Side-chain replacements in a nanobody against the bacterial UPF0102 protein EIL50_00425

The starting design was a nanobody (VHH) that could not be placed with any certainty on its target, the bacterial UPF0102 protein EIL50_00425. All structures and binding outcomes here were computed, and none came from an assay.

Target sequence: MSWRGSPKHVAYRKGVWGERLAALFLQLKGYRILARRYRTPVGELDVIAQKGAMIVAVEVKKRATLREAQEILAMCSHQRMYRALSFYLTHHGRYATYDIRLDGVCLGAWFFPVHMRGLSR

Starting binder: QVQLVESGGGLVQAGGSLRLSCAASGRNFIIFIMGWFRQAPGKERDIVAAINWDGGSTYYADSVKGRFTISRDNAKNTVYLQMNSLKPEDTAVYYCNALVFDLEGGSLPRSWGQGTQVTVSS

Predicted starting complex, target first:
């Protein structure tokens, strides 16, 4: 059985579409995309972006409705996201003095993504 | 707030070794990265080495690769810098830095130590 035909592989490819849209949306808002689907021992970050002296990890949630996407985003482990982002900073020491932030991009069925800056704590 | 206490600096002859230590203390914080920066007279403060607190991955500036080793002791919230084969150009004030999350304020302040002088004589 080819691995391209497995349900796991199909779901992975569909998630990439939402991340590409989120990355484009962020670029239009002046962010430079540094990485997508950045894997670390503590998990994967959907998008890593830069604006000025700020490095931002962005979690992308796409659901049937915007409300569902926002609810799922609120359940994300902020500590895990910070830990994963610290691996990026360690491997890219030029950013060692930059500030960091966690953001979300929520996508519903409509074409109006919502960028939630500073998921905080 | 997180406080960083450095030790281990001093005067050594070229080719010698020193070991720097930096302990983090405080209440309600999580360390993400600790590392070392240095500043020579008339120069900008540059990164030397950094270590990720969770998985232990490391970064080294090109000028110190193979000579310096960063390590950590998570139980003591302490980072170490073993400096071997020291050269006069390593002379600088070495600063400990930590990227921490302040659980009380919900912010990610960077904390700096007071600095410790390392002087390498010819």

Residues were numbered sequentially along each chain, not by an antibody scheme.

1. The first mutant carried G105S and G106N in CDR3, where neither glycine had an assignable partner. The predicted effect was stronger binding, and this became the running best. Binder N106 lay against target H78 and hydrogen-bonded to it, while S105 found no lasting contact. Either the new bond or a less flexible loop may have helped.

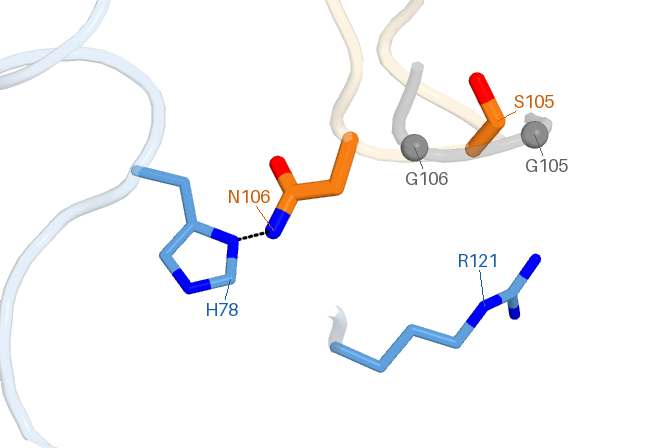
G105S and G106N near target H78 and R121, with the old binder laid onto the new pose, old side chains in gray, new ones in orange and target residues in blue. Only one of the repeated predictions is pictured each time, with dashes for its possible hydrogen bonds; the discussion ignores those that don't recur across predictions.

2. I33H in CDR1 replaced a side chain resting on target S86, and L103H in CDR3 replaced one grazing target Q79. Introducing the pair gave a predicted decline in binding. The mutant had no reliable placement. Polar histidine may have been a poor substitute for isoleucine against the target helix, but neither replacement was tested alone.

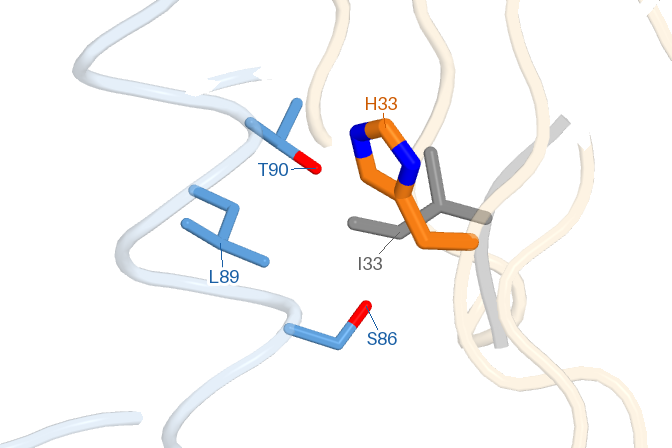
I33H beside target S86, L89 and T90.

3. F32H came with N52I. Binder F32 had leaned on target Y82, R83 and S86. N52, in CDR2, had hydrogen-bonded to target S86, its backbone and T90, and touched F87. The computed verdict was greatly worsened binding. No convincing pose remained. Isoleucine lacks the amide that made those bonds, a plausible cause, though F32H may have contributed.

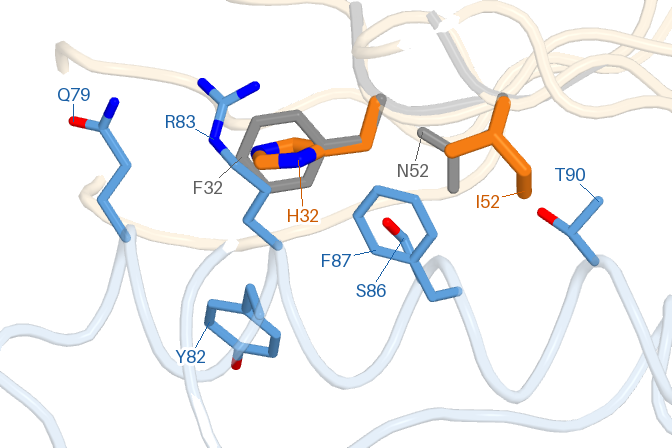
N52I and F32H laid onto the earlier design's pose, with target Q79, Y82, R83, S86, F87 and T90.

4. S107A and L108F altered CDR3 beside target Y82, which the serine had brushed and the leucine had pressed against. This mutant's predicted affinity sank below the running best. It could not be positioned reliably, so no contacts showed whether the missing hydroxyl or the larger ring was responsible.

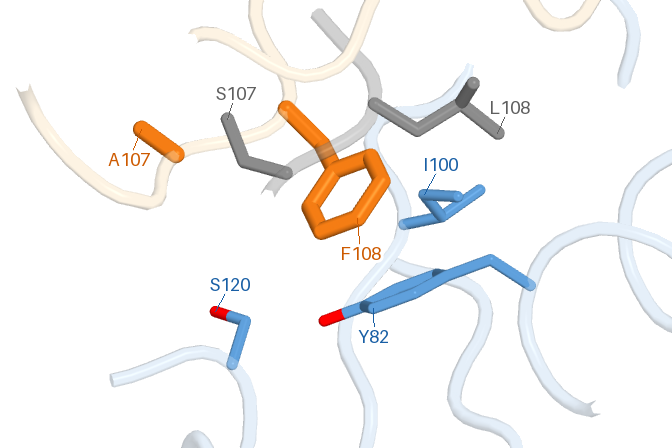
L108F and S107A with target Y82, I100 and S120.

5. S57W enlarged a CDR2 residue that had only skimmed target F87, T90 and H91. The expected effect was weaker binding. Tryptophan settled against target P41, F87 and H91, but binder N52 and D54 lost their hold on F87, and N106 lost its bond to target H78. The bulky ring seemed to gain contacts at its neighbours' expense.

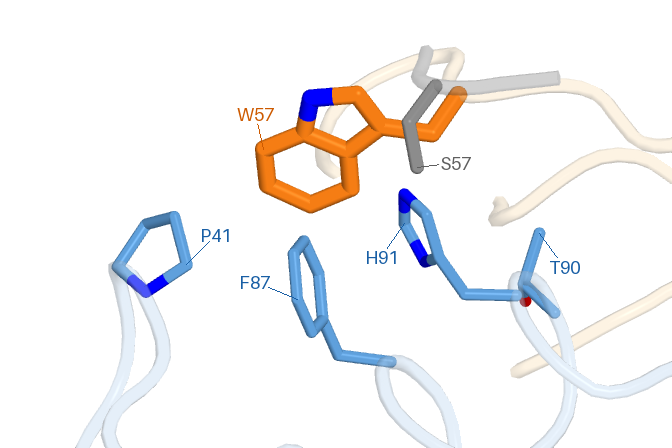
S57W among target P41, F87, T90 and H91.

6. Y59T removed a CDR2 ring lying on target T90 and G93, while L103R put a charge where leucine had grazed target Q79. Introducing both brought a steep decline in predicted binding, and the pose became uncertain. Threonine may have been too short to cover the tyrosine's patch, or arginine unwelcome near a helix bearing the target's positive R83.

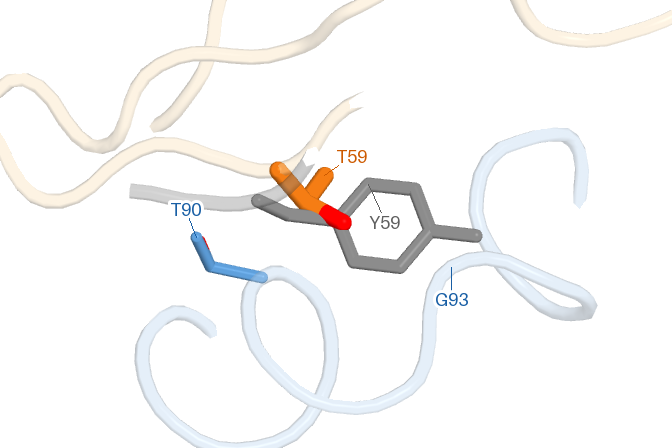
Y59T next to target T90 and G93.

7. I30E and F32L changed CDR1, where I30 had scarcely reached target Q79 and R83, and F32 had covered target Y82, R83 and S86. The computed verdict was improved binding, and both replacements joined the running best. Binder E30 hydrogen-bonded to Q79 and formed a salt bridge with R83, while L32 kept contact with Y82. Binder I33 reached target L89 and W53 reached target V42, although N52 gave up its bonds to target T90 and the S86 backbone. Charge pairing was an attractive explanation, but the smaller leucine may also have let the loops resettle.

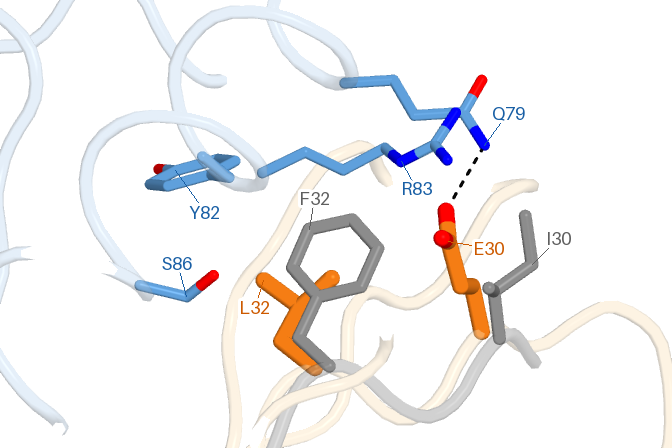
F32L and I30E facing target Q79, Y82, R83 and S86.

8. L99I and L108F replaced CDR3 leucines, the former just reaching target L89 and the latter seated on target Y82 and I100. Modelled affinity stayed about level with the running best, which was retained. Binder I99 brushed I100, and F108 added target L102 to the old partners. Gains elsewhere came with losses, including binder F101 leaving target Q79, so the changes may have cancelled.

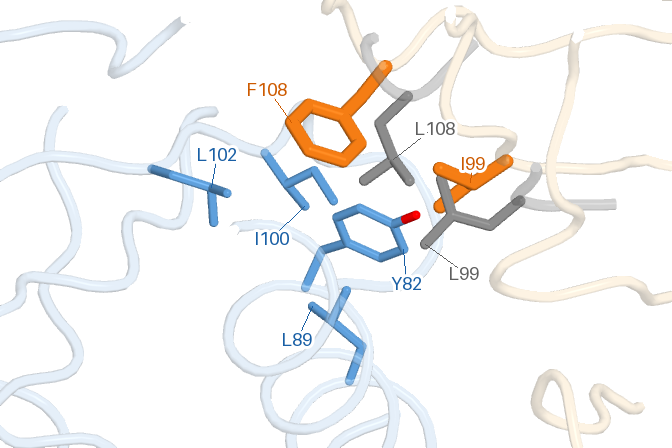
L108F and L99I with target Y82, L89, I100 and L102.

9. N52Q lengthened the amide side chain that had hydrogen-bonded to target S86 and rested on S86 and T90. The predicted effect was much weaker binding. Glutamine kept those contacts and added target F87, but binder W53 lost its packing against target V42 and R83 and its bond to the R83 backbone. The extra methylene apparently displaced the adjacent tryptophan, a cost that a new salt bridge from binder D54 to R83 did not repay.

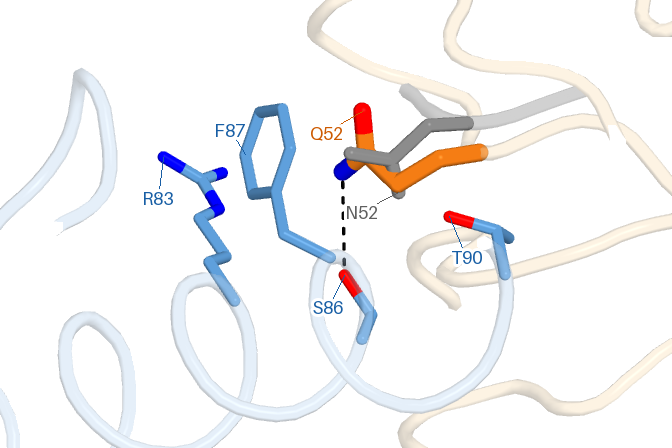
N52Q beside target R83, S86, F87 and T90.

10. L108V shortened the binder side chain lying on target Y82 and I100. Introducing it gave a predicted improvement in binding, and it was carried forward. Valine touched the same residues, so the contacts did not explain the gain. Its compact, beta-branched shape may simply have fitted with less strain.

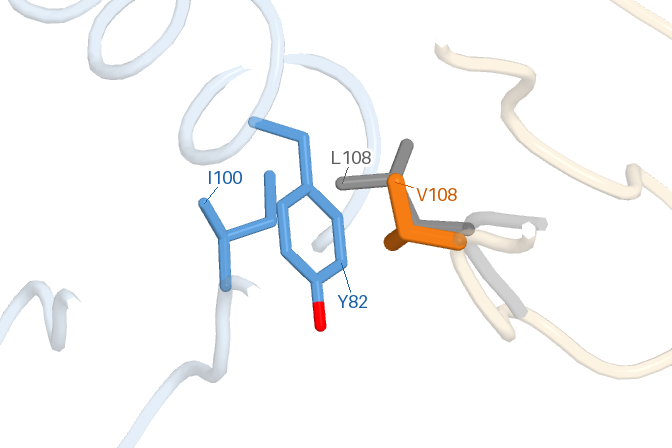
L108V against target Y82 and I100.

11. N52Q was combined with R110F. Binder N52 had engaged target S86 and T90, while R110, in CDR3, had hydrogen-bonded to the backbone of target A96 and Y98 and lain along T97. The computed verdict was sharply worsened binding. No dependable pose emerged, perhaps because two separate polar anchors had been disturbed at once.

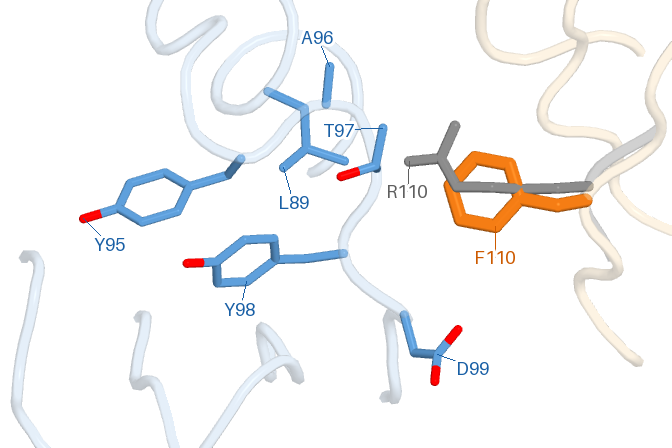
R110F near target L89 and Y95 through D99.

12. R110F alone removed the arginine that had gripped the target loop from A96 to Y98. This mutant's predicted affinity sank far below the running best. Phenylalanine merely grazed target A96, Y98 and D99, and binder E30 lost its salt bridge to target R83. A phenyl ring cannot donate hydrogen bonds to backbone carbonyls, which likely accounted for much of the loss.

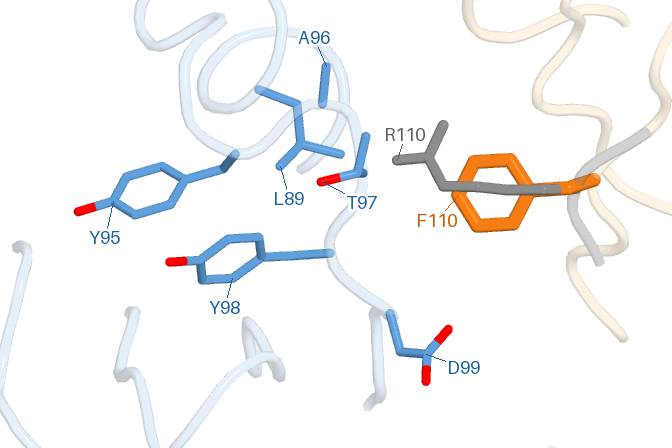
R110F with target L89, Y95, A96, T97, Y98 and D99.

13. N52Q and V108A changed the binder's contact with target S86 and T90 and its contact with target Y82 and I100, respectively. The modelled effect was weaker binding. Alanine kept the valine's partners, but binder W53 again lost target V42 and its bond to the R83 backbone. That resemblance to mutant 9 pointed to glutamine, leaving alanine's own effect unclear.

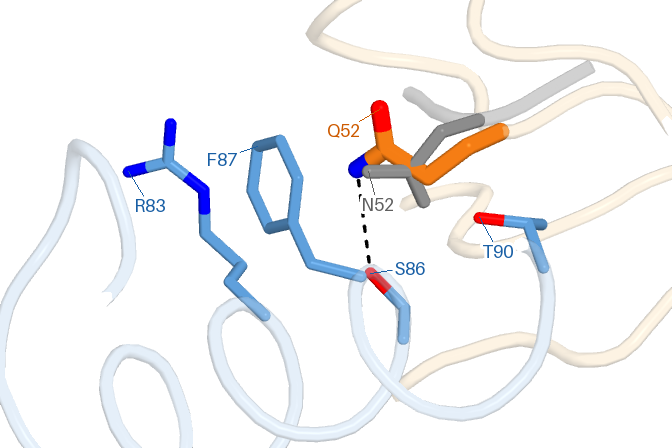
N52Q with target R83, S86, F87 and T90.

14. N52Q and D54E lengthened two CDR2 side chains, the first engaged with target S86 and T90, the second resting on target F87. Introducing them produced a large decline in modelled binding. Binder E54 formed a salt bridge with target R83, yet W53 came away from both R83 and V42 of the target. An added charge pair again seemed a poor exchange for a well-seated tryptophan.

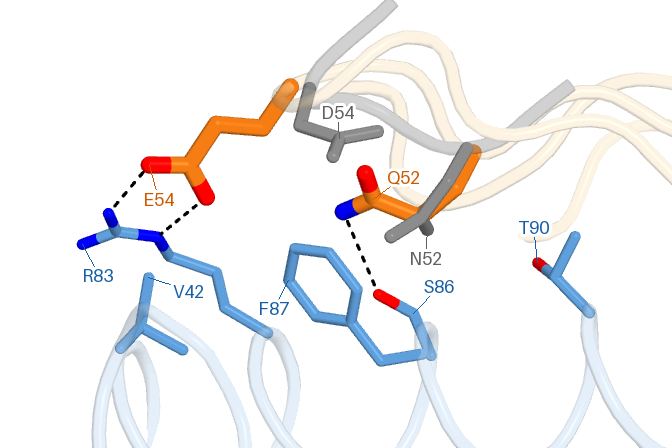
N52Q and D54E among target V42, R83, S86, F87 and T90.

15. V108A trimmed the residue on target Y82 and I100, and R110F replaced the one bonded to the backbone of target A96 and Y98. The computed verdict was worsened binding. Binder A108 held only Y82, F110 made just glancing contacts, and framework F37 left target T97. The missing backbone bonds were the probable cause, though the contacts did not show why the drop was milder than with R110F alone.

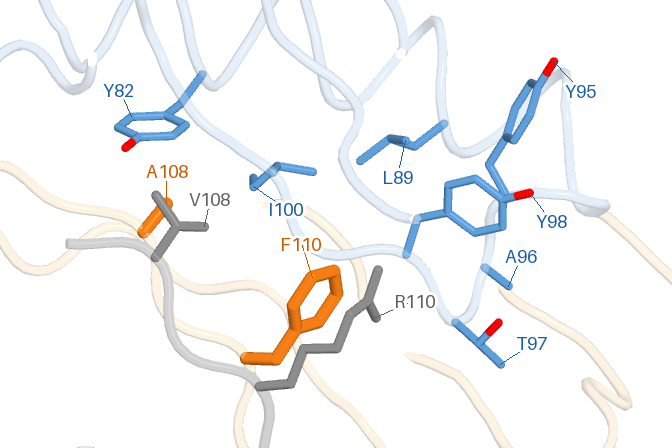
R110F and V108A with target Y82, L89, Y95 through Y98, and I100.

16. L32M replaced a leucine that by then lay on target Y82 and R83, and L103G removed one that had only brushed target Q79. Predicted affinity fell well below the running best. Methionine kept both partners, glycine had no stable contact, and binder E30 no longer packed against R83. These small shifts hardly explained so large a loss, although glycine may have loosened CDR3.

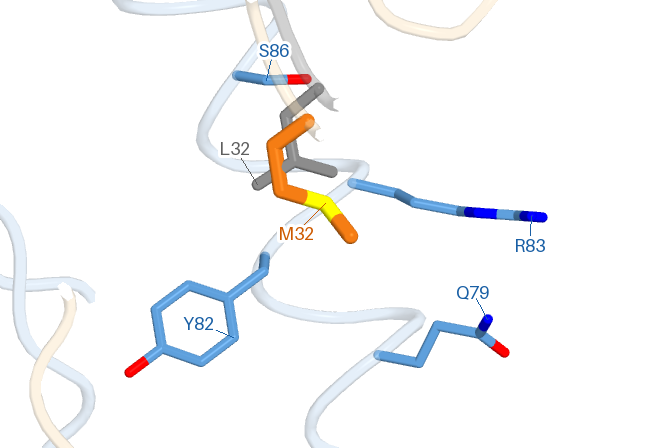
L32M facing target Q79, Y82, R83 and S86.

17. N52Q was tried alone on the running best that now carried V108, again replacing the asparagine on target S86 and T90. The expected effect was weaker binding. Glutamine still bonded to S86, and binder D54 paired with target R83, but binder E30 lost its own salt bridge and W53 lost target V42. As before, the longer side chain appeared to unsettle the contacts around it.

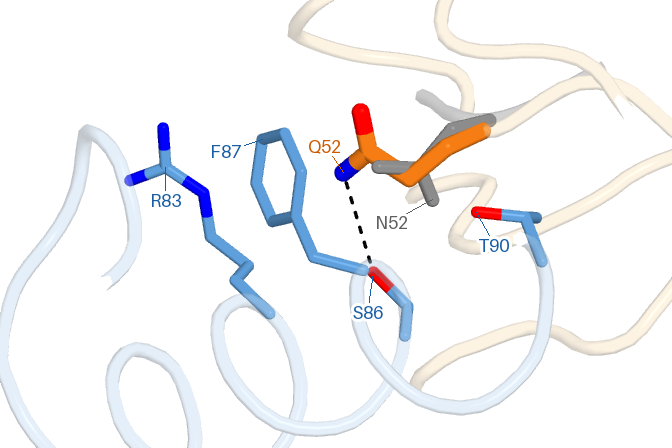
N52Q alongside target R83, S86, F87 and T90.

The best design overall was mutant 10, carrying I30E, F32L, G105S, G106N and L108V. It was predicted to bind far better than the start, with a confidently modelled interface.

Final binder: QVQLVESGGGLVQAGGSLRLSCAASGRNFEILIMGWFRQAPGKERDIVAAINWDGGSTYYADSVKGRFTISRDNAKNTVYLQMNSLKPEDTAVYYCNALVFDLESNSVPRSWGQGTQVTVSS

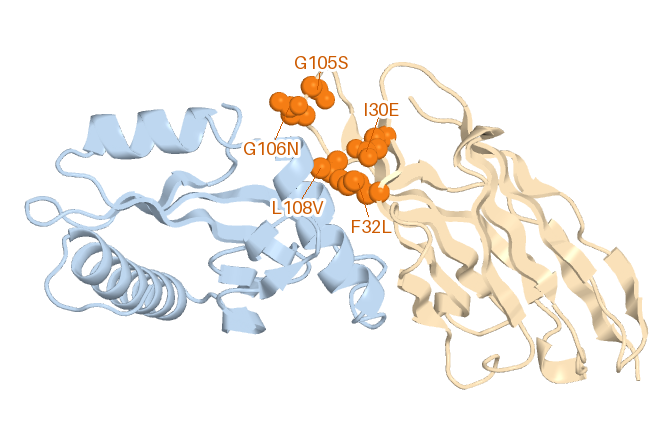
The whole final complex, with the target pale blue, the binder pale orange and side chains that differ from the start as orange spheres.

The predictions favored a binder that covered the target helix from H78 to H91 and the following stretch through I100. Along the helix, they favored an acidic side chain at binder position 30, facing target Q79 and R83, together with leucine at 32. Binder I33, Y59 and F101 supplied further packing. In CDR2, a short amide at 52 bonded to target S86 and appeared to leave W53 room to sit on target V42, R83 and F87.

In CDR3, the predictions favored valine at 108 against target Y82 and I100, and arginine at 110 to bond to the target backbone at A96 and Y98, a loop also touched by binder framework residues F37, I47 and W112. Serine and asparagine at 105 and 106 were jointly preferred to glycines, although neither was a principal contact in the end.

The replacements to avoid were a longer amide at binder position 52, a bulky ring at 57 and phenylalanine at 110. Every mutant that changed binder L103 also fared worse, though always with a second replacement. Extra contacts tended not to improve predicted binding when they came at the cost of established ones.